# Designing a minibinder against GTP cyclohydrolase I

The target was bacterial GTP cyclohydrolase I.

Target sequence: MVPFFSLCEHHLLPFFGTATIGYVPAGRIVGLSKIPRLVHHFVRGLQNQERLAQQVAKCLSELLKPKGVGVILHARHLCMEMRGVQIAGTVTTTSALRGVFLEDPRCRREFLDFDAKNGA

Starting binder sequence: GANAKVATSGALKIILIQIAVAGYGNPNPKEASKEQRRKYYQIVIKDTKEDLKEAKEEDDEDSKEEIEFIEEDLEEVEELLEEVEEEIEEEEAN

All structures and effects on binding described here were computed, as a model's judgement of the interface, and none was measured.

## The binder's second strand and its helices

The first design changed binder leucine 16 to serine and aspartate 62 to glutamate, and scored far below the starting sequence. No reliable complex emerged. Leu16 had rested against the target's Phe111 and Phe114, while Asp62 had formed a salt bridge with target Arg28. Small, polar serine probably suited the aromatic patch poorly, though the mutations were not separated.

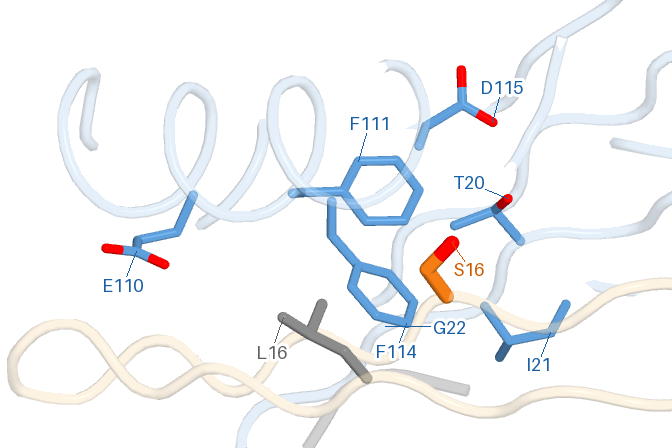
Leucine 16 to serine, laid onto the earlier pose near target Phe111 and Phe114, with the old side chain gray, the new one orange and target residues blue. Only one of the repeated predictions is pictured each time, with dashes for its possible hydrogen bonds; the description keeps to bonds found in a majority of the models.

Mutating binder isoleucine 19 to proline and tyrosine 24 to phenylalanine gave a much poorer predicted binder, again without a dependable pose. Ile19 had paired its backbone with target Ala19 and nestled against target Pro36, Val39 and His40. Proline lacks the backbone NH used in strand pairing, making it a likelier culprit than the loss of Tyr24's hydroxyl.

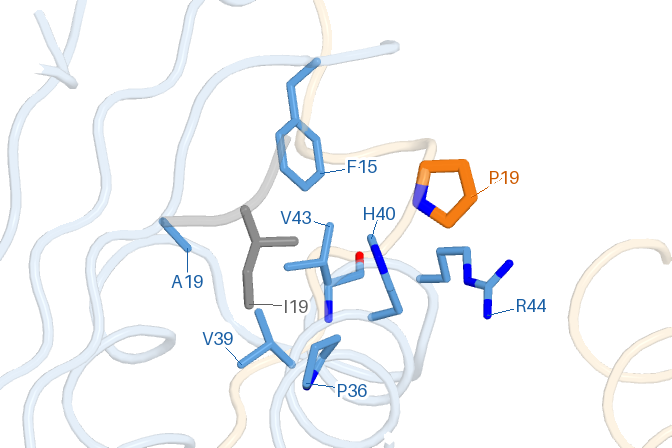
Isoleucine 19 to proline, laid onto the earlier pose near target Ala19, Pro36, Val39 and His40.

Binder valine 21 to alanine, with serine 63 to aspartate, was expected to reduce affinity greatly. The model could not place this binder with confidence. Val21 had touched the target's Gly17, Thr18 and Val43, and Ser63 had hydrogen-bonded to target Lys34. Alanine may have left a gap, or aspartate may have crowded an already acidic stretch of the binder.

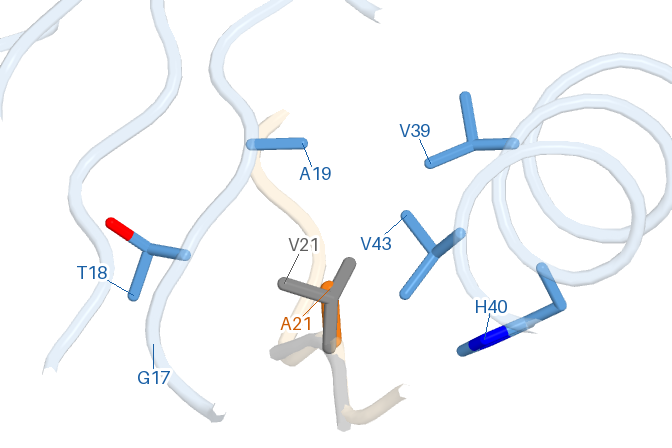
Valine 21 to alanine, with target Gly17, Thr18 and Val43.

Changing binder tyrosine 40 to leucine and aspartate 62 to glutamate was computed to be highly unfavorable, and the pose was uncertain. Tyr40 had lain against target Leu12 and Leu46 and hydrogen-bonded to the backbone of target Gly45, a bond that leucine's side chain cannot make. Glu62 had now appeared in two poorly scoring designs, so its extra length was also suspect.

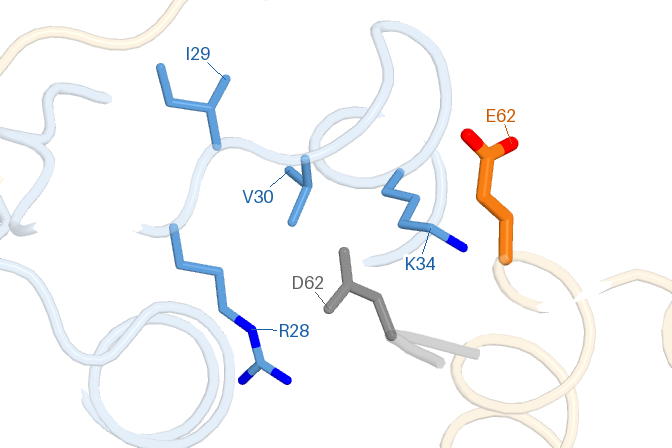
Aspartate 62 to glutamate, laid onto the earlier pose near target Arg28, Val30 and Lys34.

## Along the paired strand and its adjoining loop

With binder glycine 25 to methionine and glutamate 65 to lysine, the modelled interaction got stronger. Met25 kept the backbone pairing with target Leu13 and added side-chain contact with target Leu13, Phe15 and Gln49. Binder Lys65 gave up glutamate's salt bridge to target Arg28 and only grazed the surface. The new packing by methionine seemed the likelier source of the gain. This design became the parent sequence, the basis for further mutations.

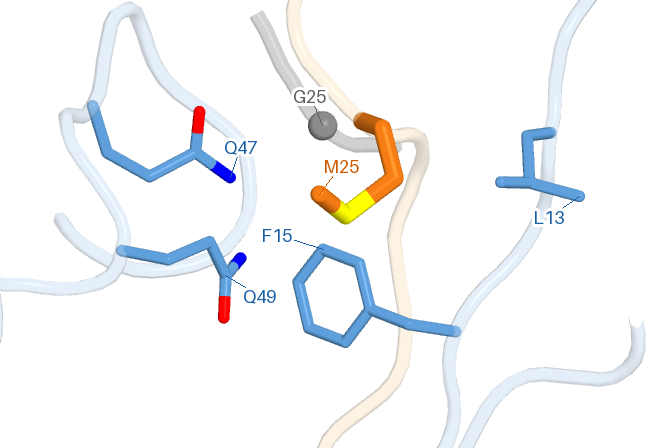
Glycine 25 to methionine, with target Leu13, Phe15 and Gln49.

Binder leucine 16 to phenylalanine, with phenylalanine 69 to isoleucine, was expected to enhance affinity. Phe16 retained the target's Phe111 and Phe114 and also reached target Glu110, plausibly because a broad ring covered that aromatic patch more fully. Binder Ile69 only brushed target Cys59, where phenylalanine had packed, and binder Lys5 lost its salt bridge to target Glu110. Both mutations joined the parent sequence.

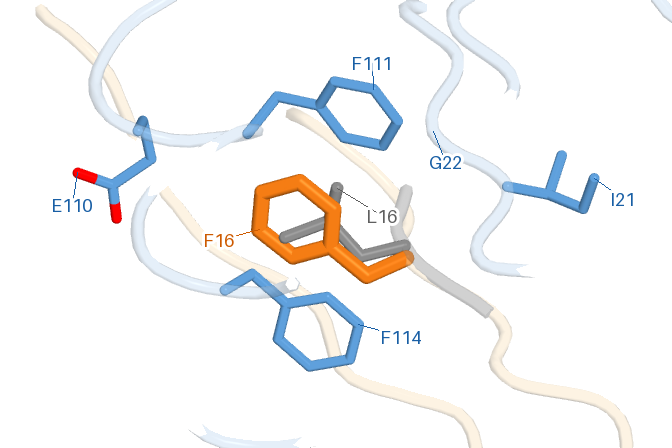
Leucine 16 to phenylalanine, with target Glu110, Phe111 and Phe114.

A design carrying binder isoleucine 19 to arginine and aspartate 60 to threonine scored far below the parent sequence. No trustworthy pose was found. Arginine would have brought a long, charged chain to the largely nonpolar site by target Pro36 and Val39, while threonine could not keep Asp60's salt bridge to target Lys34.

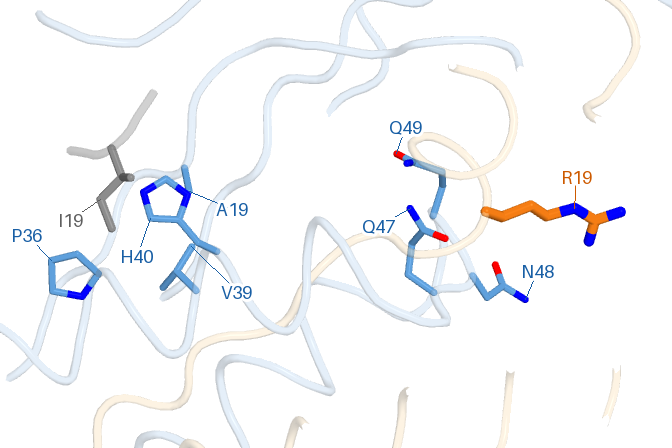
Isoleucine 19 to arginine, laid onto the earlier pose near target Pro36, Val39 and His40.

Binder phenylalanine 16 to histidine and glutamate 54 to leucine made a much poorer predicted binder, with no settled arrangement on the target. Glu54 had made only glancing contact with target Arg37, so suspicion fell mainly on position 16. Histidine is aromatic but polar, and its result, like serine's, suggested that target Phe111 and Phe114 preferred a hydrophobic partner.

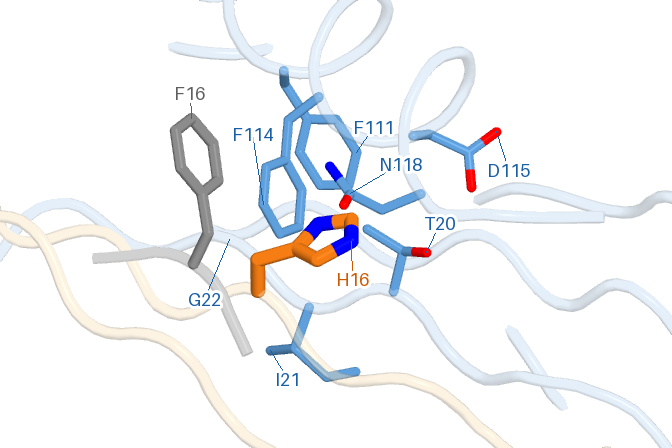
Phenylalanine 16 to histidine, laid onto the earlier pose near target Phe111 and Phe114.

## The target's loops around Leu12 and Leu46

The modelled interaction got weaker with binder glutamine 36 to serine and valine 77 to isoleucine. Gln36 had hydrogen-bonded to the backbone of target Glu9 and His11, whereas the shorter serine bonded to that of target His10. Binder Tyr40 also slipped off target Leu12. Ile77 still met target Leu46, so the loss more probably arose around position 36. The parent sequence was kept.

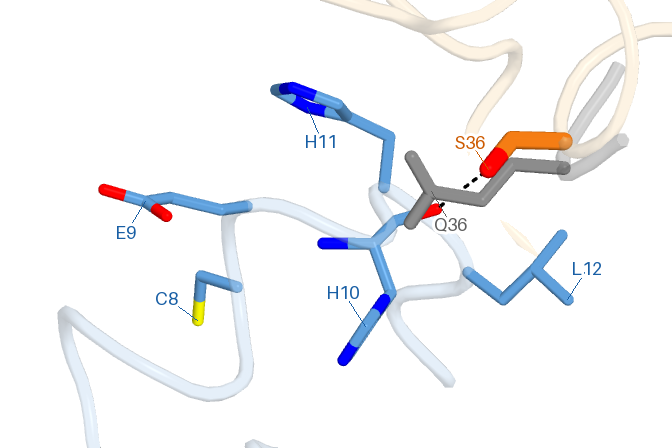
Glutamine 36 to serine, with target Glu9, His10, His11 and Leu12.

Binder valine 77 to threonine, with leucine 80 to glutamate, was computed to be unfavorable. Both original side chains had leaned on target Leu46, and neither replacement held a consistent contact. Nearby, binder Tyr24 and Asn26 lost hydrogen bonds to target Gln47. Polar groups were presumably poor cover for the target's leucine.

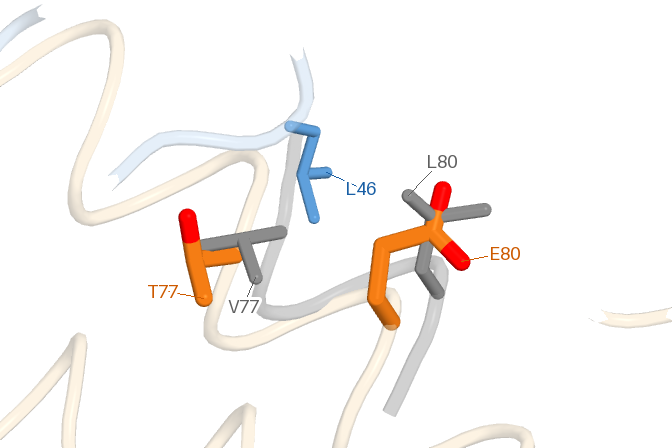
Valine 77 to threonine and leucine 80 to glutamate, with target Leu46.

Returning binder phenylalanine 16 to leucine while mutating tyrosine 24 to alanine was expected to reduce affinity sharply. Leu16 still touched target Phe111 and Phe114, but Ala24 merely skimmed target Leu12 and Pro14, which the tyrosine ring had covered. Because leucine had supported a bound pose in earlier parent sequences, removing the tyrosine probably accounted for much of the drop.

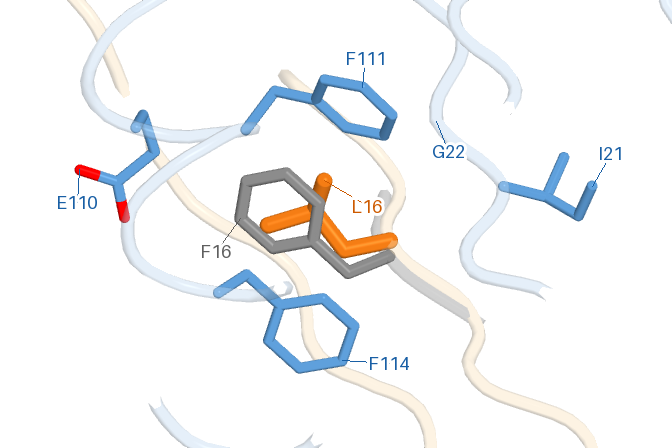
Phenylalanine 16 to leucine, with target Glu110, Phe111 and Phe114.

The design with binder methionine 25 to threonine and glutamine 36 to histidine scored far below the parent sequence. Thr25 kept the backbone pairing with target Leu13 and hydrogen-bonded to target His77, but no longer reached target Phe15 or Gln49. Binder His36 traded glutamine's hydrogen bonds for contact with target Leu12. The new contacts apparently did not compensate for those lost.

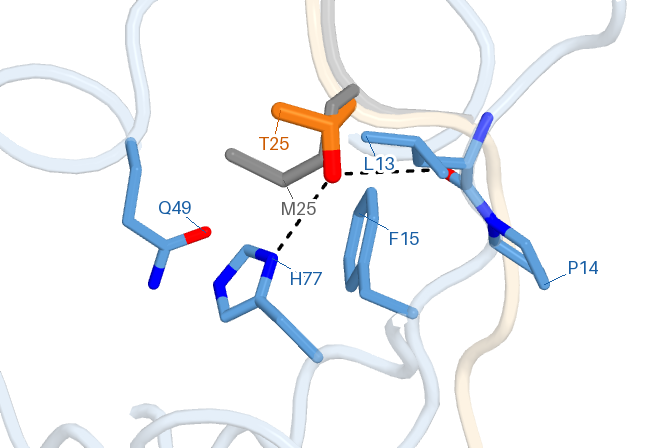
Methionine 25 to threonine, with target Leu13, Phe15, Gln49 and His77.

Binder glycine 23 to leucine and methionine 25 to arginine weakened the modelled interaction greatly. Leu23 added contact with the target's Phe15, Val43 and Ala75, but Arg25 lost the backbone pairing with target Leu13, and binder Tyr24 left target Leu12 for target Val43 and Arg44. The added bulk seemed to have pushed this end of the strand out of place.

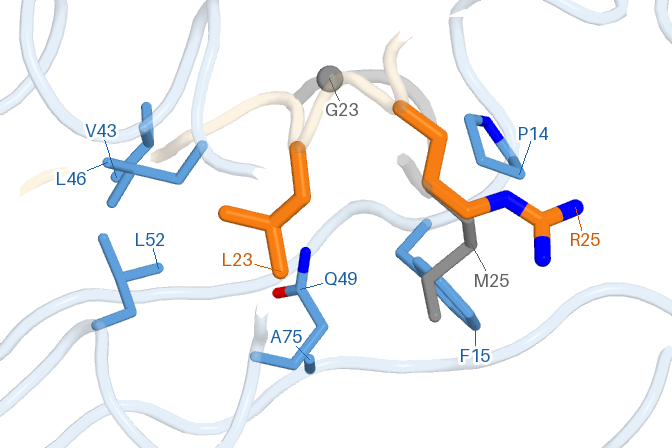
Glycine 23 to leucine and methionine 25 to arginine, with target Pro14, Phe15, Val43 and Ala75.

## The strand's hydrophobic sites and the target helix bearing Arg37

Mutating binder isoleucine 14 to threonine and leucine 80 to isoleucine gave a poorer predicted binder. Thr14 stayed against target Val24 and Phe101 but lost target Cys107 and Glu110, while Ile80 preserved the contact with target Leu46. The smaller, more polar threonine probably filled its mostly hydrophobic site less well.

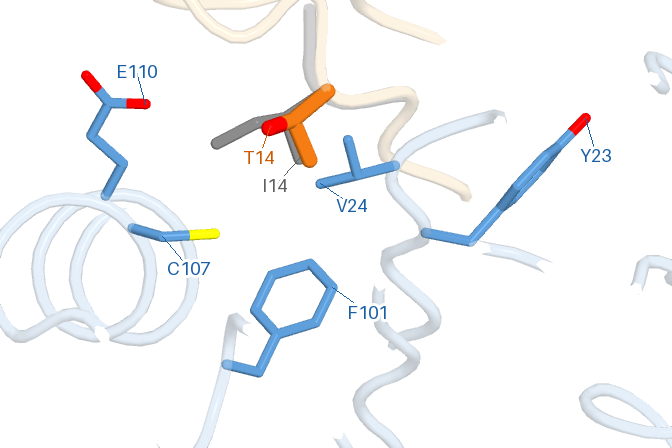
Isoleucine 14 to threonine, with target Val24, Phe101, Cys107 and Glu110.

Binder isoleucine 19 to tyrosine, with glutamate 58 to phenylalanine, was computed to be very unfavorable. The placement of the binder became unreliable. Tyrosine may have been too large for the site by target Pro36 and Val39, and phenylalanine could not form Glu58's salt bridges to target Lys34 and Arg37. Proline, arginine and tyrosine at position 19 had each accompanied a lost pose, though never as the sole mutation.

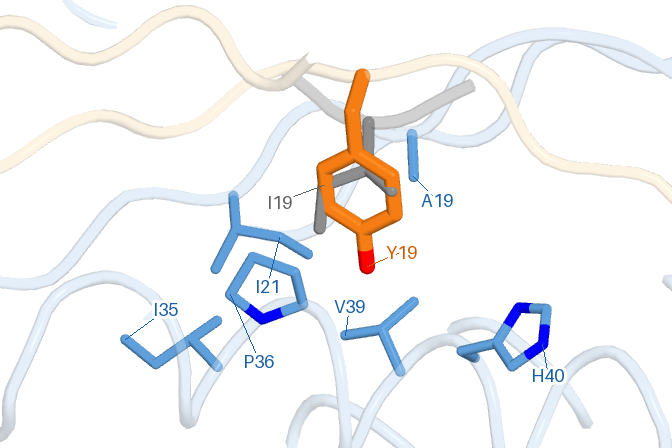
Isoleucine 19 to tyrosine, laid onto the earlier pose near target Pro36, Val39 and His40.

Predicted affinity fell steeply with binder alanine 55 to arginine and isoleucine 69 to methionine. Met69 packed more closely against target Phe42 and Cys59. Arg55 hydrogen-bonded to the backbone of target Arg37, but also put two positive charges side by side, and binder Asp51 lost its salt bridge to target Arg44. Repulsion along this basic helix was a plausible cause.

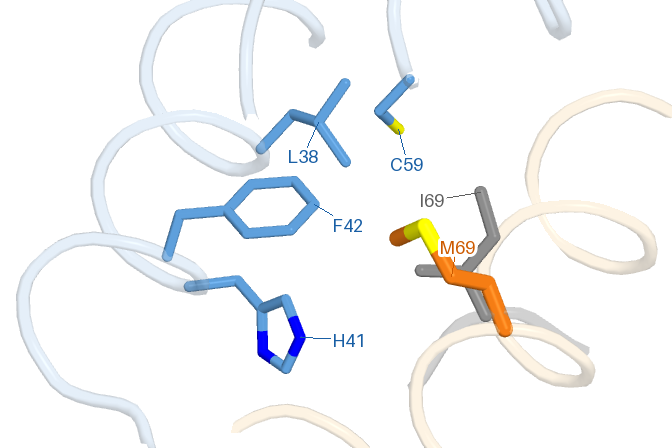
Isoleucine 69 to methionine, with target Phe42 and Cys59.

Binder asparagine 26 to lysine and isoleucine 70 to tyrosine scored above the parent sequence. Asn26 had hydrogen-bonded to the backbone of target Gln47, whereas Lys26 bonded to the backbone of target Leu46 and lay against that residue. Ile70 had touched only target His41, while the larger Tyr70 also spanned target Arg37 and Leu38. Either mutation could have helped, and both entered the parent sequence. Binder Tyr24's hydrogen bond to target Gln47 disappeared, suggesting that it was dispensable.

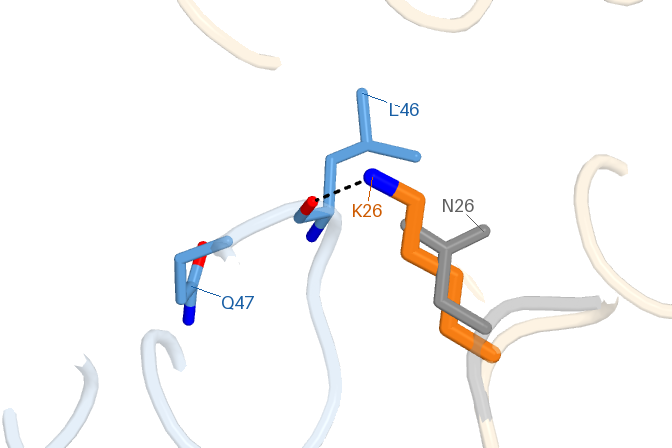
Asparagine 26 to lysine, with target Leu46 and Gln47.

Changing binder glutamate 54 to alanine and aspartate 73 to alanine left predicted affinity essentially unchanged. Ala54 still touched target Arg37 without the salt bridge, and Ala73 lost the hydrogen bond to target His41. These polar contacts may have contributed little, perhaps because binder Glu58 and Glu66 also paired with target Arg37. The mutations were not adopted.

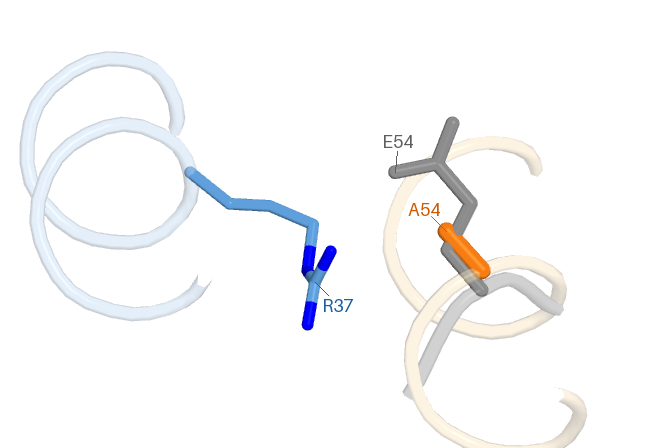
Glutamate 54 to alanine, with target Arg37.

## The whole interface

The best design carried glycine 25 to methionine, glutamate 65 to lysine, leucine 16 to phenylalanine, phenylalanine 69 to isoleucine, asparagine 26 to lysine and isoleucine 70 to tyrosine. It scored far above the starting binder, with a confidently predicted interface.

Best binder sequence: GANAKVATSGALKIIFIQIAVAGYMKPNPKEASKEQRRKYYQIVIKDTKEDLKEAKEEDDEDSKKEIEIYEEDLEEVEELLEEVEEEIEEEEAN

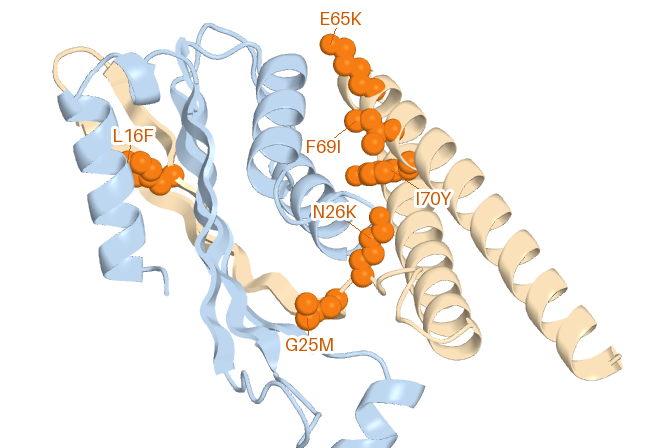
The final complex, with the target pale blue, the binder pale orange and side chains that differ from the start as orange spheres.

Since mutations came in pairs, preferences at single positions remained inferences. The predictions favored a binder strand paired backbone to backbone with the target from Leu13 to Tyr23, carrying well-fitted hydrophobic side chains. Binder Ile14 suited target Val24 and Phe101, Phe16 suited target Phe111 and Phe114, and the branched Ile19 and Val21 suited target Pro36, Val39 and Val43. At the strand's far end, the favored binder residues were glycine at 23, tyrosine at 24 and a long, nonpolar methionine at 25.

Beyond the strand, the predictions favored binder Gln36 reaching the target backbone near His11, Tyr40 against target Leu12, and Lys26 with hydrophobic residues at 77 and 80 around target Leu46. Along the target's basic helix, they favored binder Tyr70 and acidic residues at 58, 60 and 62, while the acids at 54 and 73 appeared optional. They disfavored proline within the paired strand, polar or undersized residues at its hydrophobic sites, extra bulk at binder positions 19 and 23, and positive charge beside target Arg37.